The target was an HPr-rel-A system PqqD family protein from Ornithinimicrobium.

Target sequence: MSGAGDAKEQTSTWQRDPAWGVADRPEEGDHGGRVYVAPLDTGIIHVLAGPAAVVCRGALAGHDVDAIREVAARELDVERDDVDPAAVRELLDELVSMGLLRRG

Starting antibody Fv, numbered sequentially along each chain: VH: QVQLVQSGAEVKKPGASVKVSCKASGYTFTDSNIHWVRQAPGQRPEWMGWIDPESGETKYSQKFQDRVNLTRDTSASTVFMELINLRFEDTAIYYCIRIRGFGPWGQGTLVTVSS VL: EIVLTQSPLSLPVTLGQPASISCRSSQDLKLELGLYFLNWFQQRPGQSPRRLIYKASDRDSGVPDRFSGSGSGTDFTLRISRVEAEDIGVYYCMQSLSYPLTFGQGTRLEIK

Predicted complex (target, then binder):
């Protein structure tokens, strides 16, 4: 838990923190479906939808930012160049902050 | 150039079904979802659903989910829209649309339902 | 479902003059990732619709620069700086944020 320097600027891939469970429901809801995530110890369920679901799914598949942008473009019916890499990183940083993802 | 070419106009009786084809060219067929939209005379376009030509996965508007079936033939770079149990209000021009970039639209296929 | 309301529904204009079309959404059309899921289409008489604007303000390839889109949140505008005879037709806004995808009622652009 130390402040071992902020490695987020160097990170190119992410992994699920093993303390969290994930249930992917790509068929639910609107664009990108839904991803249900919960810490295994508390069981409190968080629901990711839309762009957050797409970014999370891509990260869990081991994709880097550009590959996540491609998957998001397909799911959101836009071009990859329309998907801002900084916005993708901001979402990923948020998922790391909540504890779901670890920097790879 | 990206092009979507649809099958020709159809005249059907109530209760029948129709199957409209949409042949894609000018891009990698499996890279984009194909959406279907219809436009009744004097009305705004109405979205019916989409198909992912790579996987065959579909998403349907709730209004049409019981009557529409989208399929594809990847070897022919073609998608198909089938609408069953036709009614007079199904008279419309049916369009296929390459959604990644929202264009082009196919030229449209007029389906007329009359007794 | 997201409702799009266009105004005016009929827009008579003089050639060479500007035109402005409004689209109001029942919901904010901005998602995370910085995208606005608002598109503008032109449908000339007897033709398929053609995309003019996407992401609320980006002109599609080959669209003349007299067309521009603006707006944010729930309020969007398509502008034509100088109307030409070829601009006659119906203009639709369309949202691609949420299923079902929905269109505005259309604005019929006519020459006075």
């Amino acid at each position: 838990m130390s402040g071992a320097g902020d490695a987020k600027e160097q990170t190119s891939t992410w992994q699920r923190d093993p303390a969290w469970g994930v249930a992917d429901r790509p068929e639910e809801g609107d664009h990108g479906g839904r991803v249900y995530v919960a810490p295994l110890d508390t069981g409190i369920i968080h629901v990711l939808a839309g762009p957050a679901a797409v970014v999370c799914r891509g990260a869990l598949a081991g994709h880097d930012v550009d590959a996540i942008r491609e998957v998001a473009a397909r799911e959101l019916d836009v071009e990859r160049d329309d998907v801002d890499p900084a916005a993708v990183r901001e979402l990923l940083d948020e998922l790391v902050s909540m504890g779901l993802l670890r920097r790879g | 150039q990206v092009q979507l070419v649809q099958s020709g106009a159809e005249v059907k009786k109530p209760g029948a079904s129709v199957k409209v084809s949409c042949k894609a060219s000018g891009y990698t067929f499996t890279d984009s979802n194909i959406h279907w939209v219809r436009q009744a005379p004097g009305q705004r376009p109405e979205w019916m659903g989409w198909i992912d030509p790579e996987s065959g996965e579909t998403k349907y508007s709730q209004k049409f989910q019981d009557r529409v079936n989208l399929t594809r033939d990847t070897s022919a770079s073609t998608v198909f829209m089938e609408l069953i149990n036709l009614r007079f209000e199904d008279t419309a021009i049916y369009y296929c649309i390459r959604i990644r970039g929202f264009g082009p639209w196919g030229q449209g296929t007029l389906v007329t339902v009359s007794s | 479902e997201i409702v799009l309301t266009q105004s005016p529904l009929s827009l008579p204009v003089t050639l060479g003059q500007p035109a402005s079309i409004s689209c109001r959404s029942s919901q904010d059309l901005k998602l995370e990732l910085g995208l606005y899921f608002l598109n503008w289409f032109q449908q000339r008489p007897g033709q398929s619709p053609r995309r003019l604007i996407y992401k609320a303000s980006d002109r599609d390839s080959g669209v003349p620069d007299r067309f521009s889109g603006s707006g944010s949140g729930t309020d969007f505008t398509l502008r034509i700086s100088r109307v030409e005879a070829e601009d006659i037709g119906v203009y639709y806004c369309m949202q691609s944020l949420s299923y079902p995808l929905t269109f505005g009622q259309g604005t019929r652009l006519e020459i006075k």

All structures and binding outcomes described here were predicted by computer, and none was measured.

The first variant, light S98A, was predicted to weaken binding. Light Ser98, in CDR-L3, had hydrogen-bonded to target Asp30, and alanine lacks the necessary hydroxyl. The variant could not be placed confidently on the target, so the importance of that bond remained an inference.

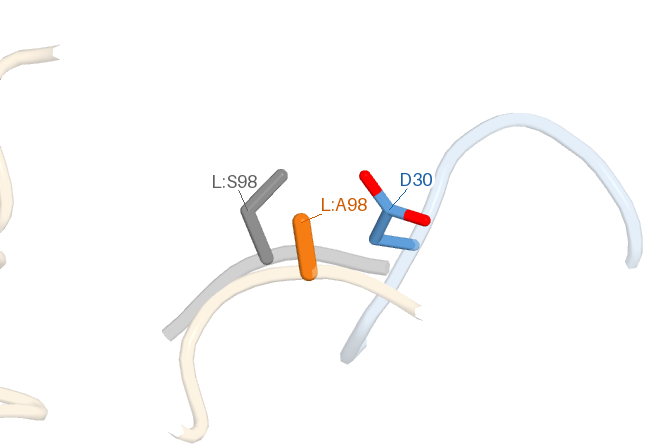
Light S98A beside target Asp30, with the old side chain in gray, the new one in orange and the target in blue. These views use one predicted model apiece and draw its polar contacts as dashes; some don't hold up in repeat predictions, and the text doesn't count them.

Heavy D31N, in CDR-H1, left predicted affinity about the same and was not kept. The aspartate had bonded to target Arg74 through its backbone, whereas the asparagine made no stable contact, suggesting that this bond contributed little.

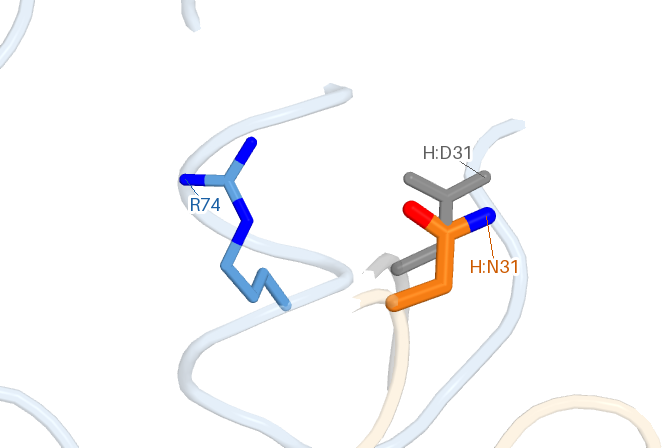
Heavy D31N near target Arg74.

Heavy D52E, in CDR-H2, was computed to be neutral and was also set aside. The longer acid lost the salt bridge to target Arg74. Heavy Asp31 also released that arginine and light Phe37 left target Leu76, while light Leu33 reached target Val55. These contacts did not readily explain the unchanged result.

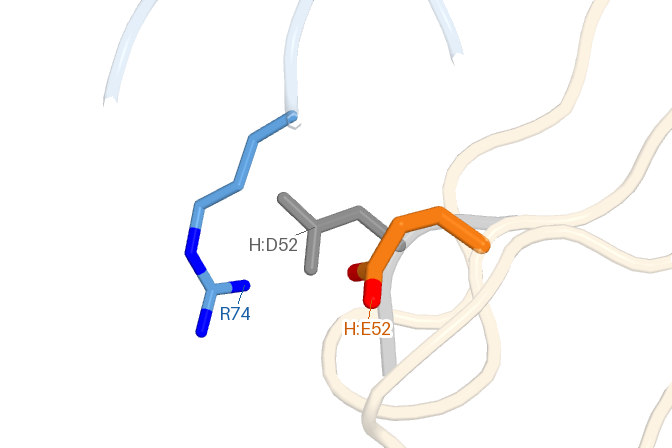
Heavy D52E and target Arg74.

The nearby change heavy E54Q made no appreciable difference to predicted binding, and the glutamate stayed. Its salt bridge to target Arg74 became a hydrogen bond in the variant, so a neutral polar partner appeared sufficient here.

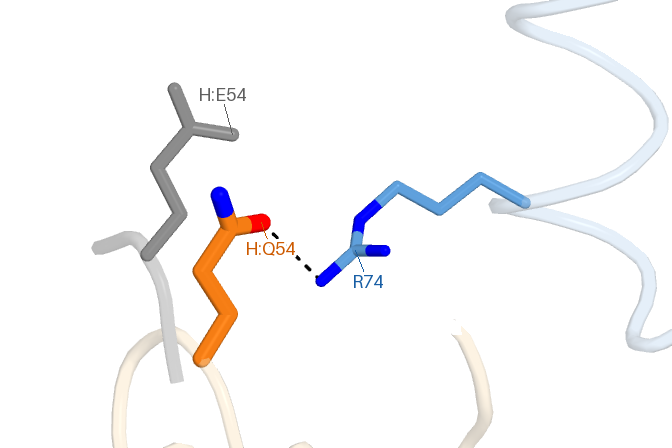
Heavy E54Q beside target Arg74.

Heavy K59E/I99V/R100S gave a predicted loss. In the starting design, heavy Lys59 in CDR-H2 bonded to the backbone of target Glu27 and Gly29, and heavy Ile99 in CDR-H3 grazed target Asp77. Heavy Arg100 formed salt bridges with target Glu70 and Glu79 and both packed against and bonded to target Val78. Removing positive charges facing an acidic surface was a plausible cause, but no reliable pose emerged and the changes could not be judged separately.

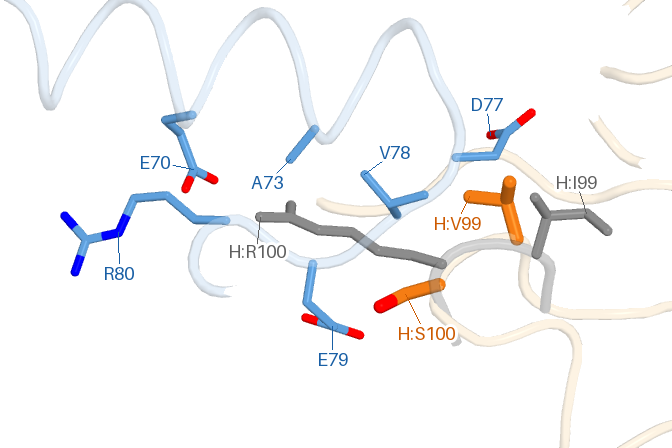
Heavy R100S and I99V laid onto the earlier pose, with target Glu70, Asp77, Val78 and Glu79.

Predicted affinity decreased with heavy H35K, in CDR-H1. The histidine had hydrogen-bonded to target Asp77. Lysine could in principle pair with that acid, so the ring's shape may have mattered more than charge, although the modelled complex was too uncertain to show this.

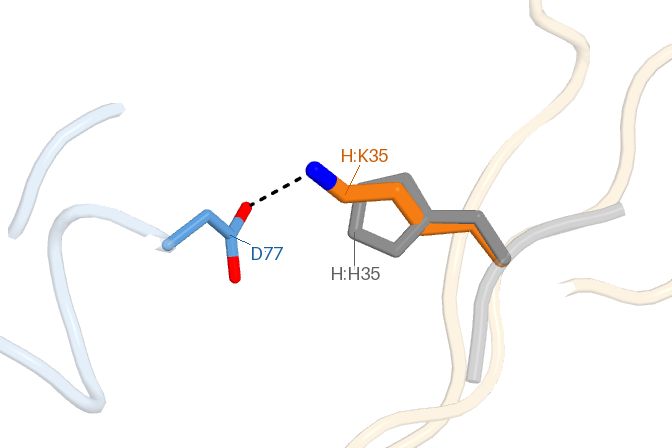
Heavy H35K near target Asp77.

Heavy R100K was computed to be unfavorable. Lysine preserved the charge but lacked the broad guanidinium group of the arginine, which had engaged target Glu70, Glu79 and the Val78 backbone together. No dependable pose was obtained, but the result suggested that positive charge alone was insufficient.

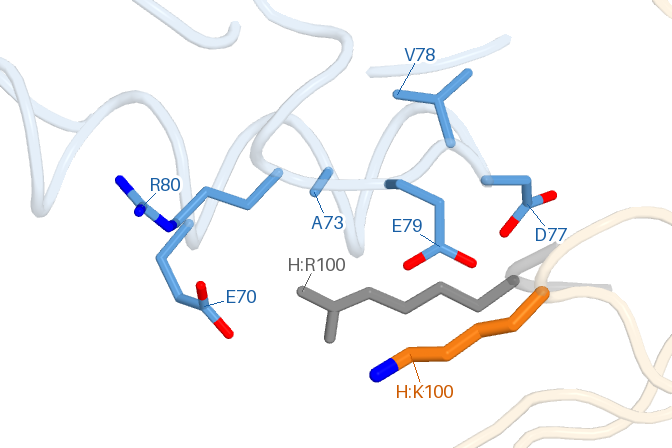
Heavy R100K among target Glu70, Ala73, Val78 and Glu79.

Combining heavy I99F with light L31A/L35F was predicted to diminish binding. In CDR-L1, light Leu31 had rested on target Pro51 and light Leu35 on target Asp82, while heavy Ile99 lay at the edge of target Asp77. Lost packing or crowding by the new rings could have been responsible, but the binding geometry was unresolved. The starting sequence therefore remained the working design.

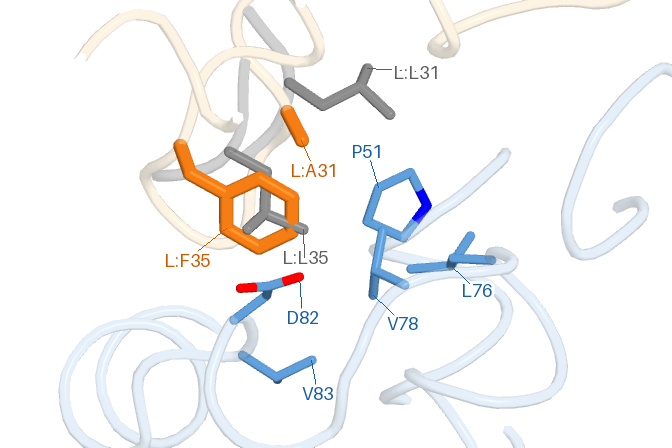
Light L31A/L35F with target Pro51, Leu76, Val78, Asp82 and Val83.

Heavy N33K increased predicted affinity and became the working design. The asparagine, in CDR-H1, had only brushed target Arg74 and Asp77. Lysine formed a salt bridge with target Asp77 and a hydrogen bond to the backbone of target Glu75, so its reach and charge apparently suited this oxygen-rich stretch. A close approach of like charges, between heavy Arg100 and target Arg74, also disappeared in this model.

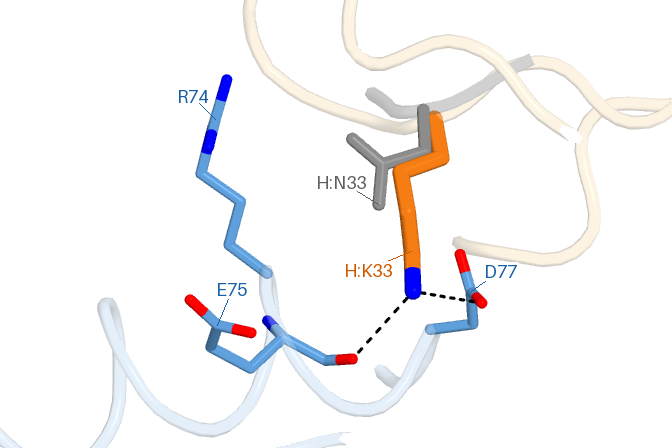
Heavy N33K with target Arg74, Glu75 and Asp77.

Heavy I99L brought a predicted gain and was carried forward. Both the isoleucine of the working design and the new leucine packed against target Asp77, and heavy Lys59 recovered a bond to the backbone of target Glu27. Moving the side-chain branch may have eased the fit of CDR-H3, though the contacts offered little explanation.

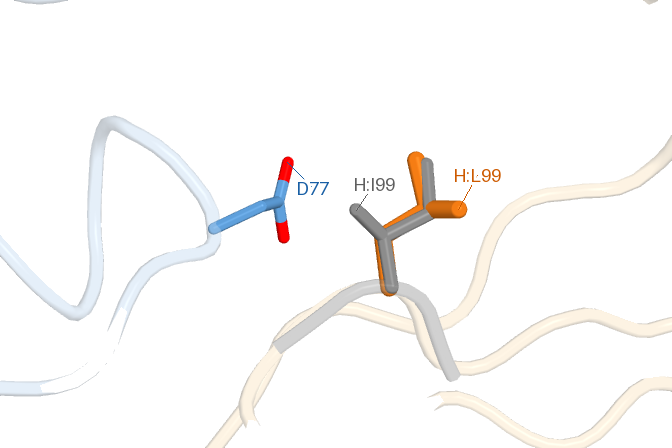
Heavy I99L against target Asp77.

In CDR-L1, light E32F was predicted to weaken binding and was dropped. The glutamate had lain against target Leu91. Phenylalanine kept that contact and added target Pro51, but neighboring light Leu33 lost its own contact with the proline. In this setting the ring may simply have displaced useful packing.

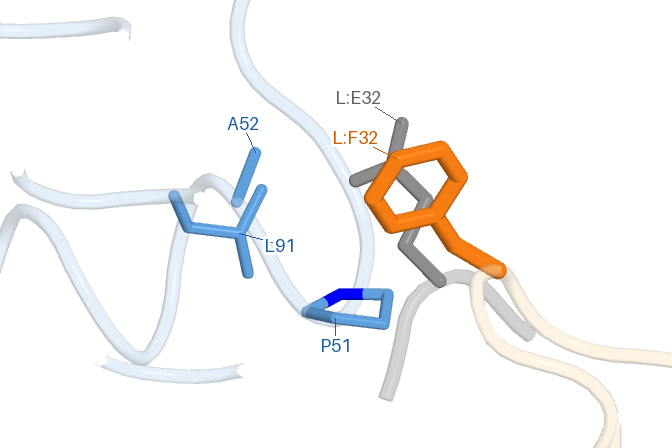
Light E32F with target Pro51, Ala52 and Leu91.

Heavy D31N, repeated on the working design, again left predicted binding essentially unchanged and was not retained. Both residues made only marginal contact with target Arg74, consistent with a peripheral position where charge mattered little.

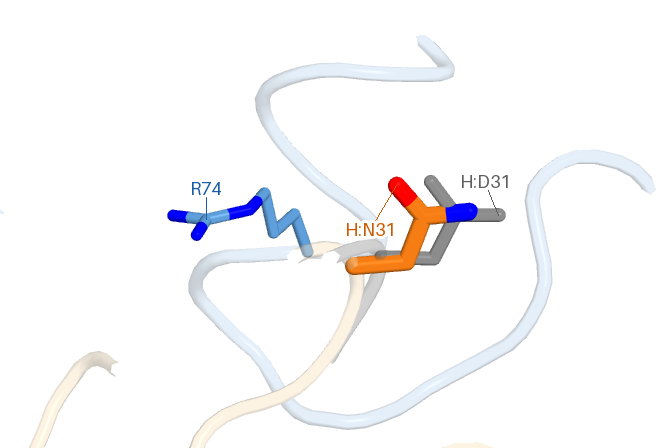
Heavy D31N alongside target Arg74.

Light E32F/L35I/L101H was predicted to strengthen binding, and all three changes entered the working design. Light Phe32 now lay among target His31, Gly50, Pro51, Val54 and Leu76, a largely nonpolar patch suited to an aromatic ring, whereas the glutamate had touched target Leu91. Light Ile35 packed against target Val78, Asp82 and Val83, where leucine had made only glancing contact. In CDR-L3, light His101 just reached target His31, replacing a leucine with no stable partner.

Light Leu33 also gained a backbone-to-backbone bond with target Asp84. In exchange, light Leu31 left target Pro51, light Leu97 lost its backbone bond to target His31, and heavy Arg100 left target Ala73. Because light E32F alone had been unfavorable, its companions probably helped the loop to sit differently, although their separate roles were not established.

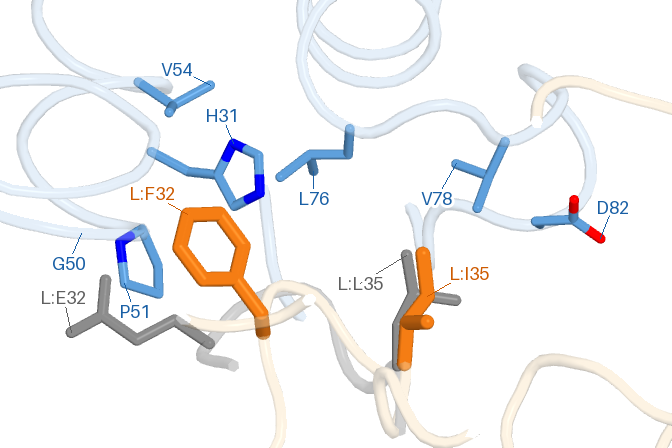
Light E32F/L35I, with the old binder laid onto the new pose, near target His31, Pro51, Val54, Leu76, Val78 and Asp82.

A predicted loss followed light I35F, so isoleucine was kept. The ring retained target Val78 and reached Leu76, but gave up target Asp82 and Val83. Among the accompanying shifts, light Phe37 moved from target Val78 to His31, light Tyr99 stopped packing against that histidine, and heavy Lys33 lost its bridge to target Asp77. The site seemed to fit a compact branched side chain better than a ring.

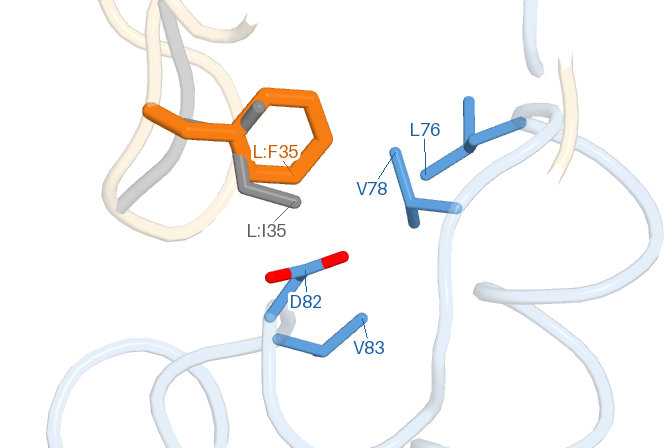
Light I35F with target Leu76, Val78, Asp82 and Val83.

Predicted affinity decreased sharply with light F32R. Arginine kept target Pro51, touched target Leu91 and formed a salt bridge with target Glu94, but abandoned the rest of the patch that the ring had covered. Heavy Lys33 switched its salt bridge from target Asp77 to Glu75, and light Phe37 left target Val78. The new charge pairs apparently could not replace the aromatic packing, and phenylalanine stayed.

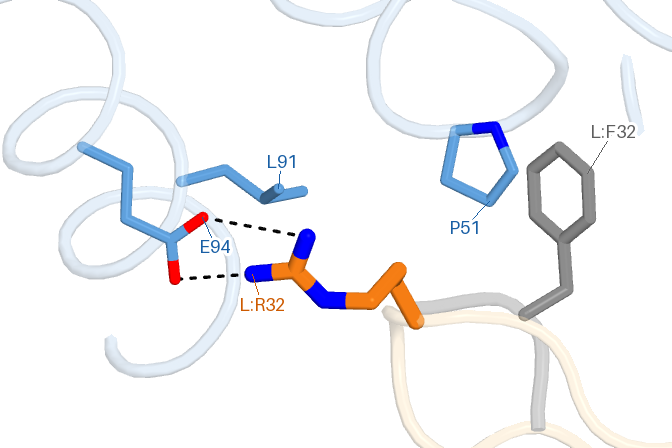
Light F32R, with the old binder laid onto the new pose, near target Pro51, Leu91 and Glu94.

Light K30Y, in CDR-L1, was predicted to boost binding and was adopted. The lysine had made no lasting contact, whereas tyrosine settled against target Pro51. Aromatic rings often pack well on proline, which probably accounted for the gain. Heavy Lys33 meanwhile traded its salt bridge with target Asp77 for packing against target Glu75, suggesting that this bridge was dispensable.

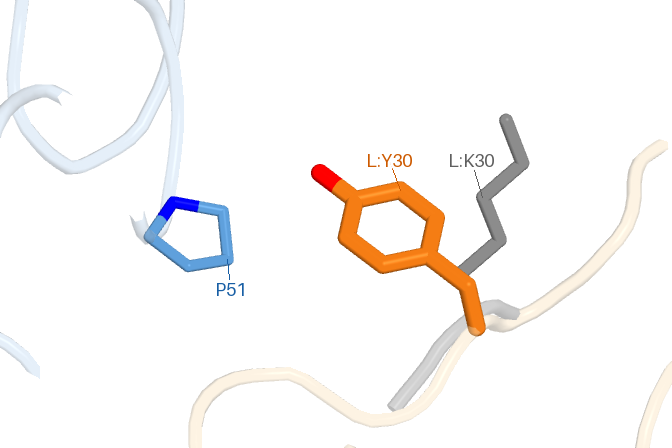
Light K30Y beside target Pro51.

The reversion light F32E was computed to be strongly unfavorable. Of the ring's partners, glutamate retained only target Pro51. Light Tyr30 lost that proline, and light Ile35 lost target Asp82 and Val83. Restored contacts, including heavy Lys33 with target Asp77 and light Leu31 with target Pro51, did not compensate. This single change isolated the value of light Phe32 in the remodelled loop, where it appeared to anchor its neighbors as well.

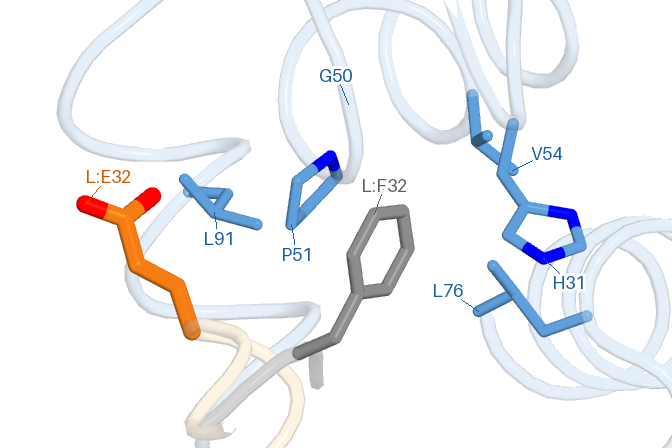
Light F32E with target His31, Gly50, Pro51, Val54, Leu76 and Leu91.

The best design overall carried heavy N33K/I99L and light K30Y/E32F/L35I/L101H. It showed a large predicted gain over the starting antibody, and its interface was modelled with confidence.

Final sequence: VH: QVQLVQSGAEVKKPGASVKVSCKASGYTFTDSKIHWVRQAPGQRPEWMGWIDPESGETKYSQKFQDRVNLTRDTSASTVFMELINLRFEDTAIYYCIRLRGFGPWGQGTLVTVSS VL: EIVLTQSPLSLPVTLGQPASISCRSSQDLYLFLGIYFLNWFQQRPGQSPRRLIYKASDRDSGVPDRFSGSGSGTDFTLRISRVEAEDIGVYYCMQSLSYPHTFGQGTRLEIK

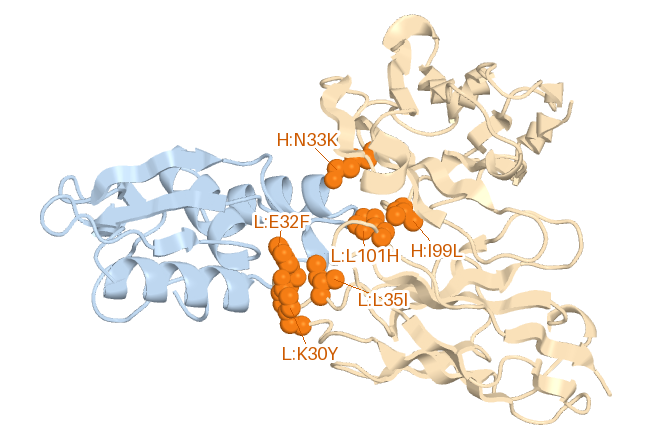
The final complex, with the target in pale blue, the binder in pale orange and the side chains that differ from the start as orange spheres.

Taken together, the predictions favored a binder that met the target's acidic stretch from Glu70 to Glu79 with well-placed hydrogen-bond donors and positive charge. These came from heavy Lys33, His35 and Arg100, with heavy Leu99 packed against target Asp77. On the nonpolar surface around target Pro51, Val54, Leu76 and Val83, they favored aromatic rings at light positions 30 and 32 and a compact branched residue at light position 35. Light Phe32 was beneficial only in designs that also held light Ile35 and His101. A hydroxyl at light position 98, facing target Asp30, was also preferred, while heavy positions 31, 52 and 54, around target Arg74, each tolerated a conservative change. The predictions argued against lysine at heavy position 35 or 100, alanine at light position 98, phenylalanine at light position 35 and, most strongly, a charged residue in place of light Phe32 once the loop had packed around it.